The target is an Activator of Hsp90 ATPase homologue 1/2-like C-terminal domain-containing protein from Marisediminicola, and its sequence is MNELQFERDYDLPRGIVWAALVDPVLVSGWLGEADIEPVAGGRYRLDWLGSPHFPGTDGTIGAILEPEHLTIASERHGTFDFRLDELDGGSRGTSTRLRLTVTAVIDTPFAGRVRETWLAALEQLAELLRGHPVDWARYPVPVSRSRPEQGRG

We start from this 63-residue minibinder: MKYFIKDGKLYIIFDGKVLEAIVIEEIYEGNRLIYLIILVKLPYEDQKVNDRPYTTAILYLDQ

The site has two parts. Target helices supply a hydrophobic patch that includes I16, V25, L26, L128 and L129, with D23 and R92 in neighbouring loops. Then comes a target loop from G131 to D135, leading into W136 and A137. The structures and effects on binding we discuss are all computed, and none has been tested by experiment.

## Design 1: positions 17, 25 and 50

Following K to E at position 17, E to S at 25 and N to K at 50, predicted binding is essentially unaltered. The binder's E25 sits near the target's D23, and serine removes that pairing of like charges without adding a contact. The binder's E17 only grazes the target's R147, and position 50 stays out of contact. The starting design remains the running best.

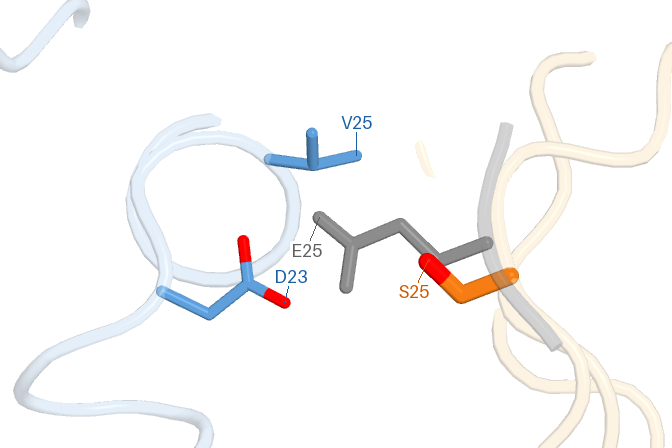
E to S at position 25 near target D23 and V25, with the old side chain gray, the new one orange and target residues blue. Only one of the repeated predictions is pictured each time, with dashes for its possible hydrogen bonds; the text counts only contacts that most of the models share.

## Design 2: positions 52 and 57

We change R to H at position 52 and A to Q at 57, and the computed call is far worse. In the running best, R52 forms a salt bridge with target E33, and A57 lies against target P133. Histidine is shorter and usually uncharged, while glutamine may crowd the proline. These are inferences, since the variant has no reliable modelled placement.

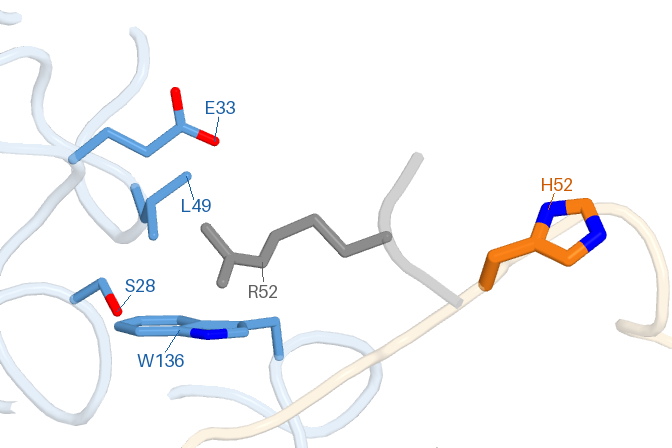
R to H at position 52, overlaid on the earlier pose, with target S28, E33, L49 and W136.

## Design 3: positions 57, 58 and 60

With A to V at position 57, I to R at 58 and Y to W at 60, the modelled bond with the target is far weaker than in the running best. Again, the binding arrangement is uncertain. All three sit on the binder's fifth strand, where I58 meets target L26, L128 and L129, and Y60 hydrogen-bonds to the backbone of target L129. A charge among leucines is probably costly, and tryptophan lacks tyrosine's hydroxyl.

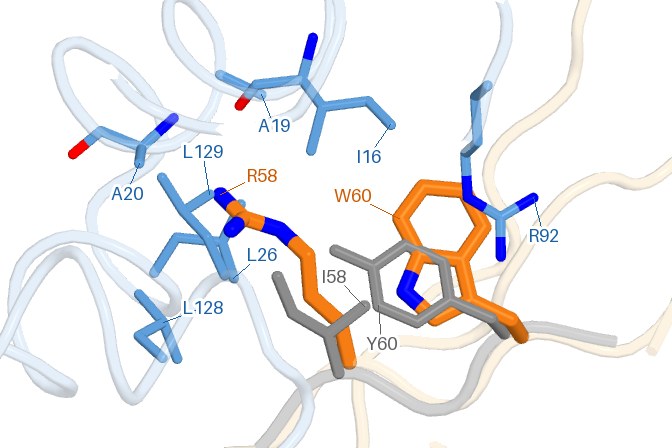
Y to W at position 60 and I to R at 58, overlaid on the earlier pose, with target residues including L26, R92, L128 and L129.

## Design 4: positions 16, 25 and 55

Following G to T at position 16, E to K at 25 and T to W at 55, predicted binding is reduced. The binder's K25 gains a salt bridge with target D23, and position 16 stays out of contact. Tryptophan at 55 reaches target D135 and W136, but gives up threonine's contact with target P133 and its hydrogen bond to the V134 backbone. That trade may outweigh the new charge pair.

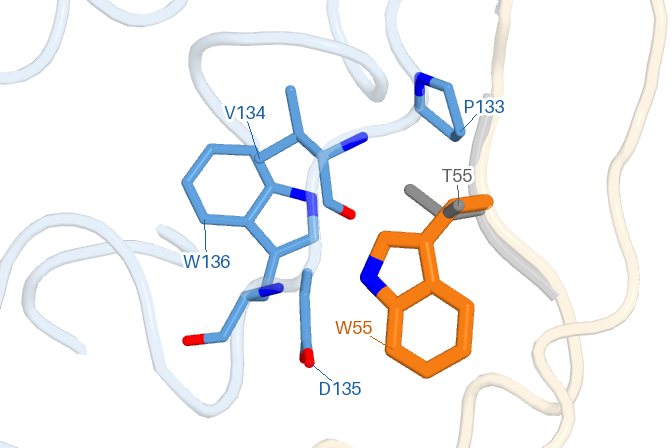
T to W at position 55, with target P133, V134, D135 and W136.

## Design 5: positions 15 and 16

For D to S at position 15 and G to N at 16, the predicted call is worse. This binder loop hardly meets the target, with only a glancing contact from D15 to target R147, now gone. Elsewhere, binder M1 leaves target G131, and binder T55 stops resting on target V134. Perhaps the loop needs glycine's flexibility, but the local contacts explain little.

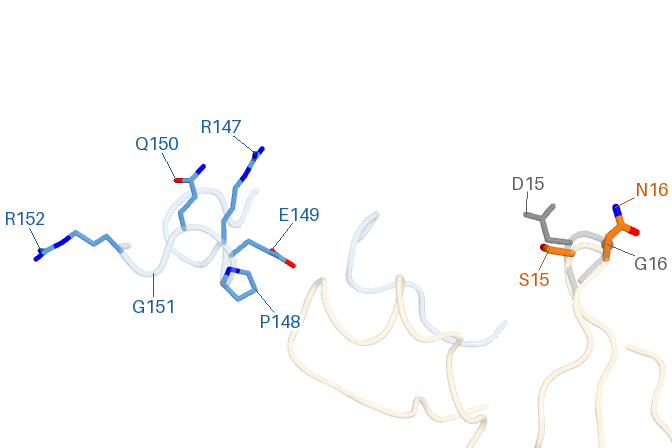
D to S at position 15 and G to N at 16, with target R147 through R152.

## Design 6: positions 37, 57 and 62

In the variant with I to A at position 37, A to P at 57 and D to P at 62, binding is expected to be far weaker. No dependable pose emerges. Alanine shortens a side chain that covers target V25 and L26, and proline at 62 cannot keep the salt bridge to target R92. Proline at 57 may also distort the strand facing target P133.

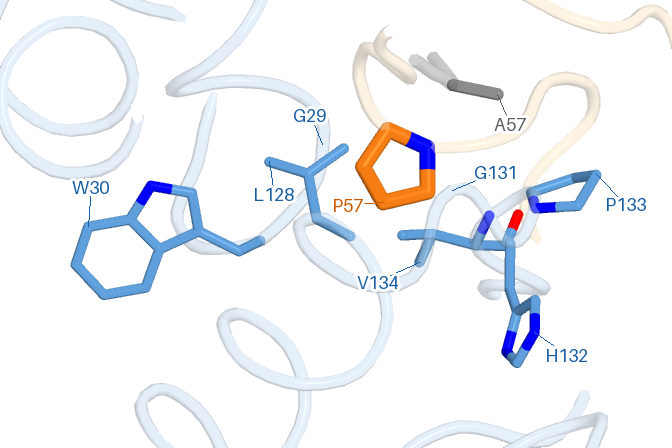
A to P at position 57, overlaid on the earlier pose, with target residues including H132, P133 and V134.

## Design 7: positions 39, 49 and 50

Following L to K at position 39, V to R at 49 and N to Q at 50, predicted binding is enhanced. None of the old side chains holds a steady target contact. Now, from the binder's helix, R49 forms a salt bridge with target D135, while Q50 lies against that aspartate and hydrogen-bonds to the target's W136 backbone. Binder K39 just brushes target S28.

Nearby, binder R52 settles on target W136, and binder T56 trades its contacts with target V25 for a backbone-to-backbone hydrogen bond with V134. Longer polar side chains plausibly help anchor the target loop, though we cannot divide the credit. All three mutations go forward in the new running best.

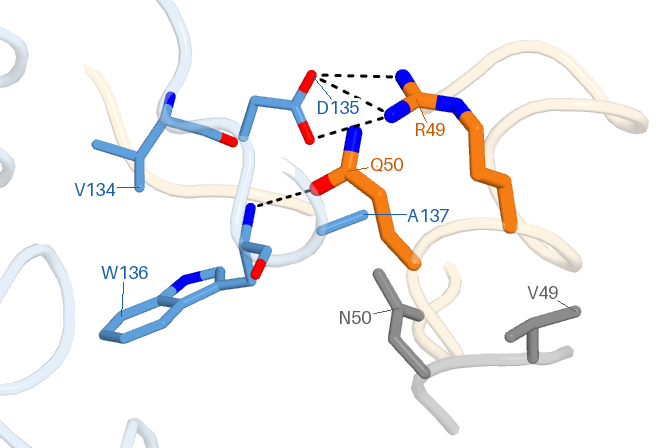
N to Q at position 50 and V to R at 49, with the old binder overlaid on the new pose beside target V134 through A137.

## Design 8: positions 37 and 58

We try I to M at both 37 and 58, and the computed call is worse. The methionines keep the isoleucines' hydrophobic partners, and M37 also reaches target D23. But binder Q50 loses target D135 and W136, and binder T56 loses its backbone bond to target V134. Branched, stiffer isoleucine may hold the binder in place better than flexible methionine.

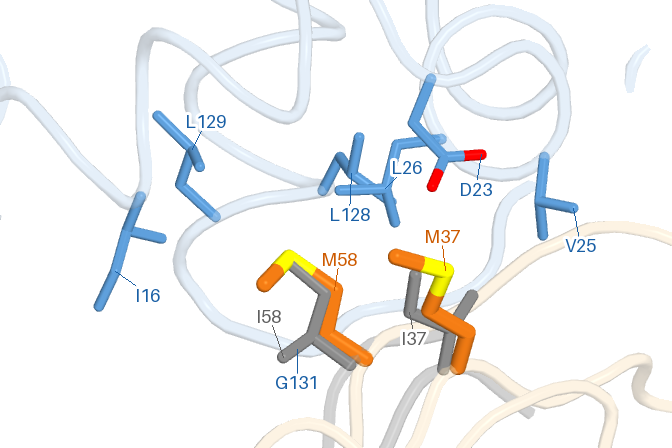
I to M at positions 58 and 37, with target residues including V25, L26, L128 and L129.

## Design 9: positions 24, 39 and 52

With I to V at position 24, K to M at 39 and R to Q at 52, the modelled bond is far weaker than in the running best. Valine still touches target V25, and methionine only skims it. Glutamine at 52 gives up arginine's contact with target W136, and binder Q50 also lets go of target D135 and W136. Arginine's flat, charged tip suits an aromatic ring, so its loss may contribute.

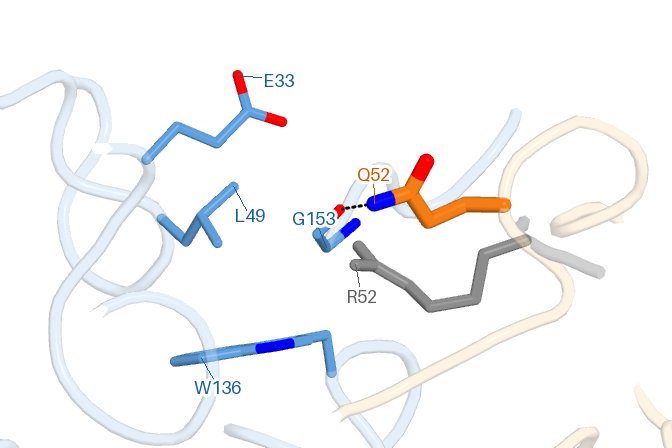
R to Q at position 52, with target residues including E33, L49 and W136.

## Design 10: positions 39 and 40

Following K to A at position 39 and V to A at 40, predicted binding is reduced. These neighbours on the binder's fourth strand lose, respectively, a faint contact with target S28 and packing against target P133. Binder T56 also comes away from target G29. Alanine is probably too short here.

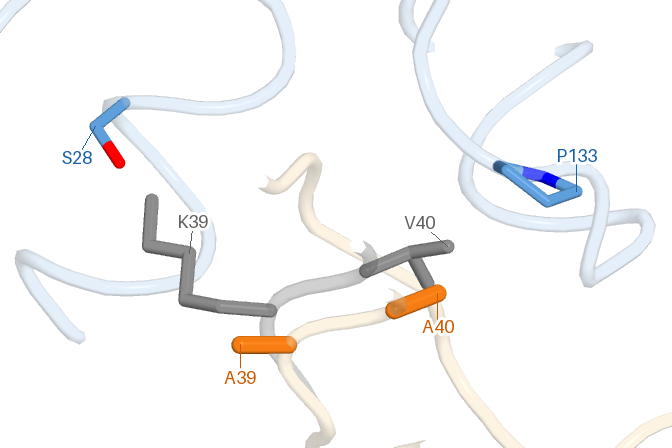
V to A at position 40 and K to A at 39, with target S28 and P133.

## Design 11: positions 49 and 52

For R to K at position 49 and R to I at 52, the predicted call is worse. Lysine keeps the charge but not the salt bridge to target D135, and isoleucine does not reach target W136. Binder Q50 loses both those partners too. Charge alone seems insufficient at 49, where arginine's reach and broader hydrogen-bonding tip may matter.

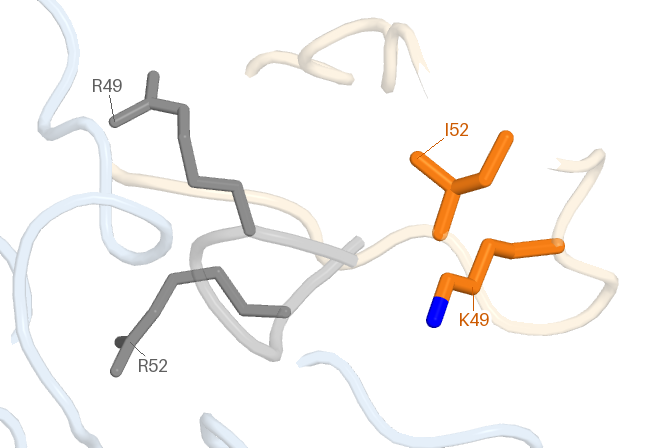
R to I at position 52 and R to K at 49, with the old binder overlaid on the new pose and no target residue near enough to draw.

## Design 12: positions 40, 49 and 62

In the variant with V to I at position 40, R to P at 49 and D to E at 62, binding is expected to be weaker. Isoleucine keeps the contact with target P133. Proline loses the salt bridge to target D135 and may disturb the binder's helix, while glutamate, despite its charge, loses the one to target R92. Either loss could contribute.

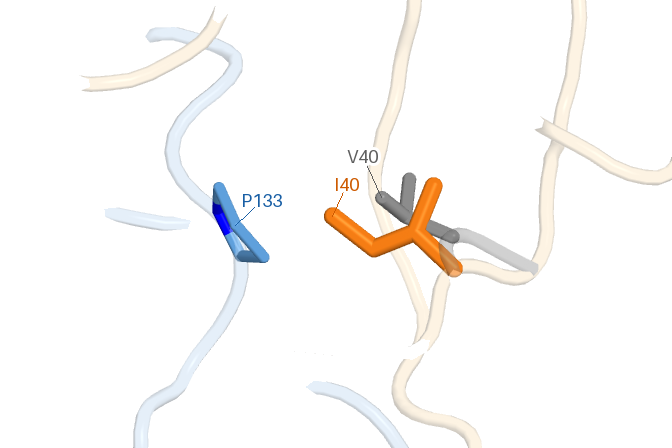
V to I at position 40, with target P133.

## Design 13: positions 25 and 50

Following E to R at position 25 and Q to L at 50, predicted binding is about the same. Arginine pairs with target D23. Leucine gives up glutamine's hydrogen bond but lies against target W136, and binder T55 moves its hydrogen bond from target V134 to W136. Gains and losses may cancel, and we keep the running best.

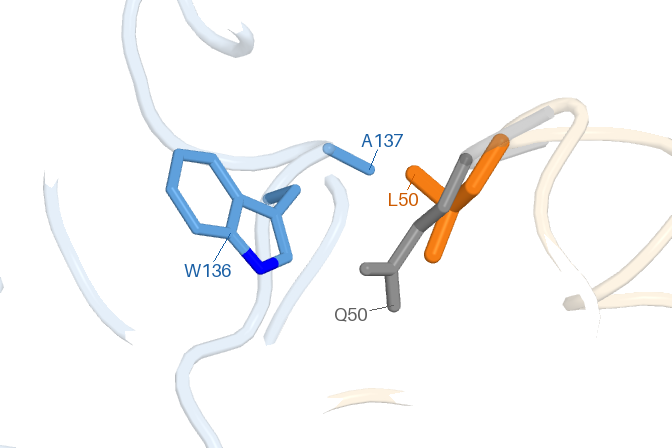
Q to L at position 50, with the old binder overlaid on the new pose beside target W136 and A137.

## Design 14: positions 55 and 58

We change T to V at position 55 and I to Y at 58, and the computed call is far worse. Valine resembles threonine in shape but has no hydroxyl, and the hydrogen bond to target V134 disappears, as does binder T56's backbone bond to it. Tyrosine keeps the target's leucines and adds a hydrogen bond to the target's I16 backbone. Its bulk may nevertheless push the strand off the target loop.

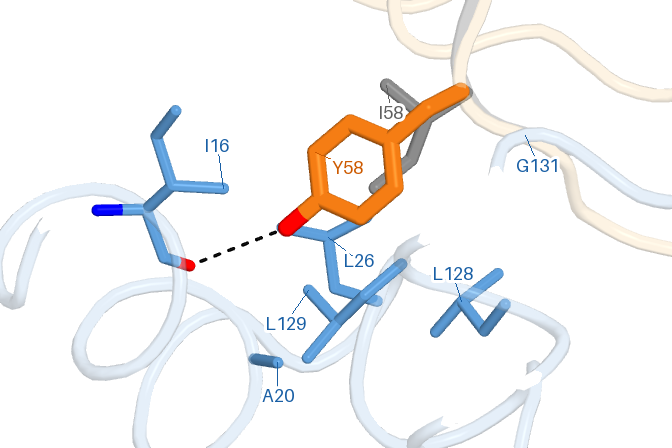
I to Y at position 58, with target residues including I16, L26, L128 and L129.

## Design 15: positions 14 and 24

With F to W at position 14 and I to K at 24, the modelled bond is stronger than in the running best. Tryptophan keeps target P133 while losing H132, and lysine still lies on target V25. Elsewhere, binder K39 now hydrogen-bonds to target S28, and binder T56 meets target L128. The direct contacts do little to explain the gain, which may reflect better seating overall. We carry both mutations into the new running best.

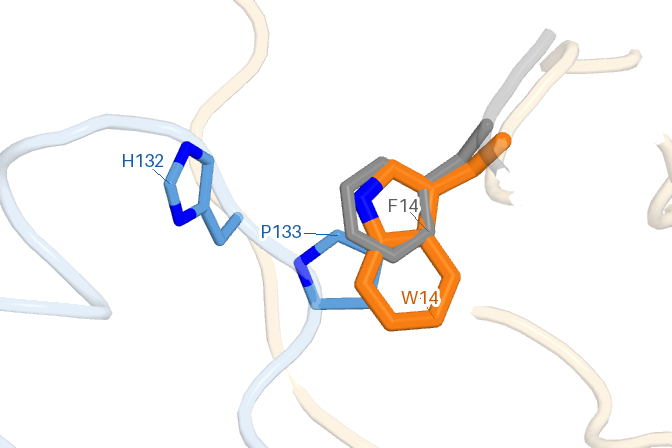
F to W at position 14, with target H132 and P133.

## Design 16: positions 37 and 54

Following I to A at position 37 and Y to L at 54, predicted binding is greatly reduced. Alanine scarcely reaches target V25 and L26, and the binder's R49 and Q50 lose their bonds to target D135. Position 54 has no steady target contact either way. Lost hydrophobic packing is a likely cause, though the tyrosine could also support the binder's fold.

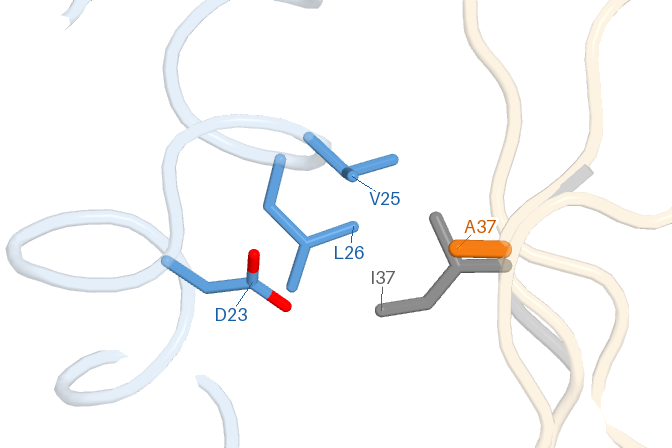
I to A at position 37, with target D23, V25 and L26.

## What this target wants

The overall best is design 15, which combines W14, K24, K39, R49 and Q50. It has a confidently modelled interface and is predicted to bind far better than the start. Its sequence is MKYFIKDGKLYIIWDGKVLEAIVKEEIYEGNRLIYLIIKVKLPYEDQKRQDRPYTTAILYLDQ

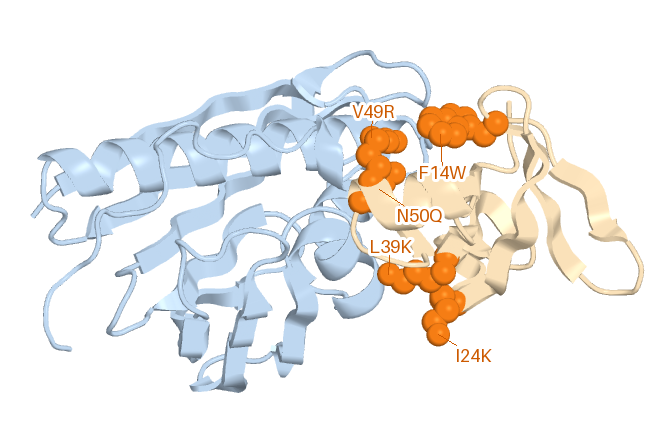
The final complex, with the target pale blue, the binder pale orange and side chains changed from the start as orange spheres.

On the hydrophobic patch, the predictions favor branched isoleucines at binder positions 37 and 58, with Y60 covering target L12, I16 and L129. Along the target loop, they favor a small A57 and an aromatic W14 against P133, with binder T55 and T56 hydrogen-bonding to V134. At target D135 and W136, they favor arginines at binder positions 49 and 52, while 50 accepts glutamine or, apparently, leucine. The binder's K24 and K39 complete the edge at target V25 and S28.

The predictions argue against shrinking binder positions 37 or 40, enlarging 57, putting charge or a ring at 58, removing the hydroxyl at 55, replacing G16, or introducing proline at the interface. Pairing binder position 25 with target D23 brings no evident reward. Because every mutation comes with others, these preferences remain inferences from combinations.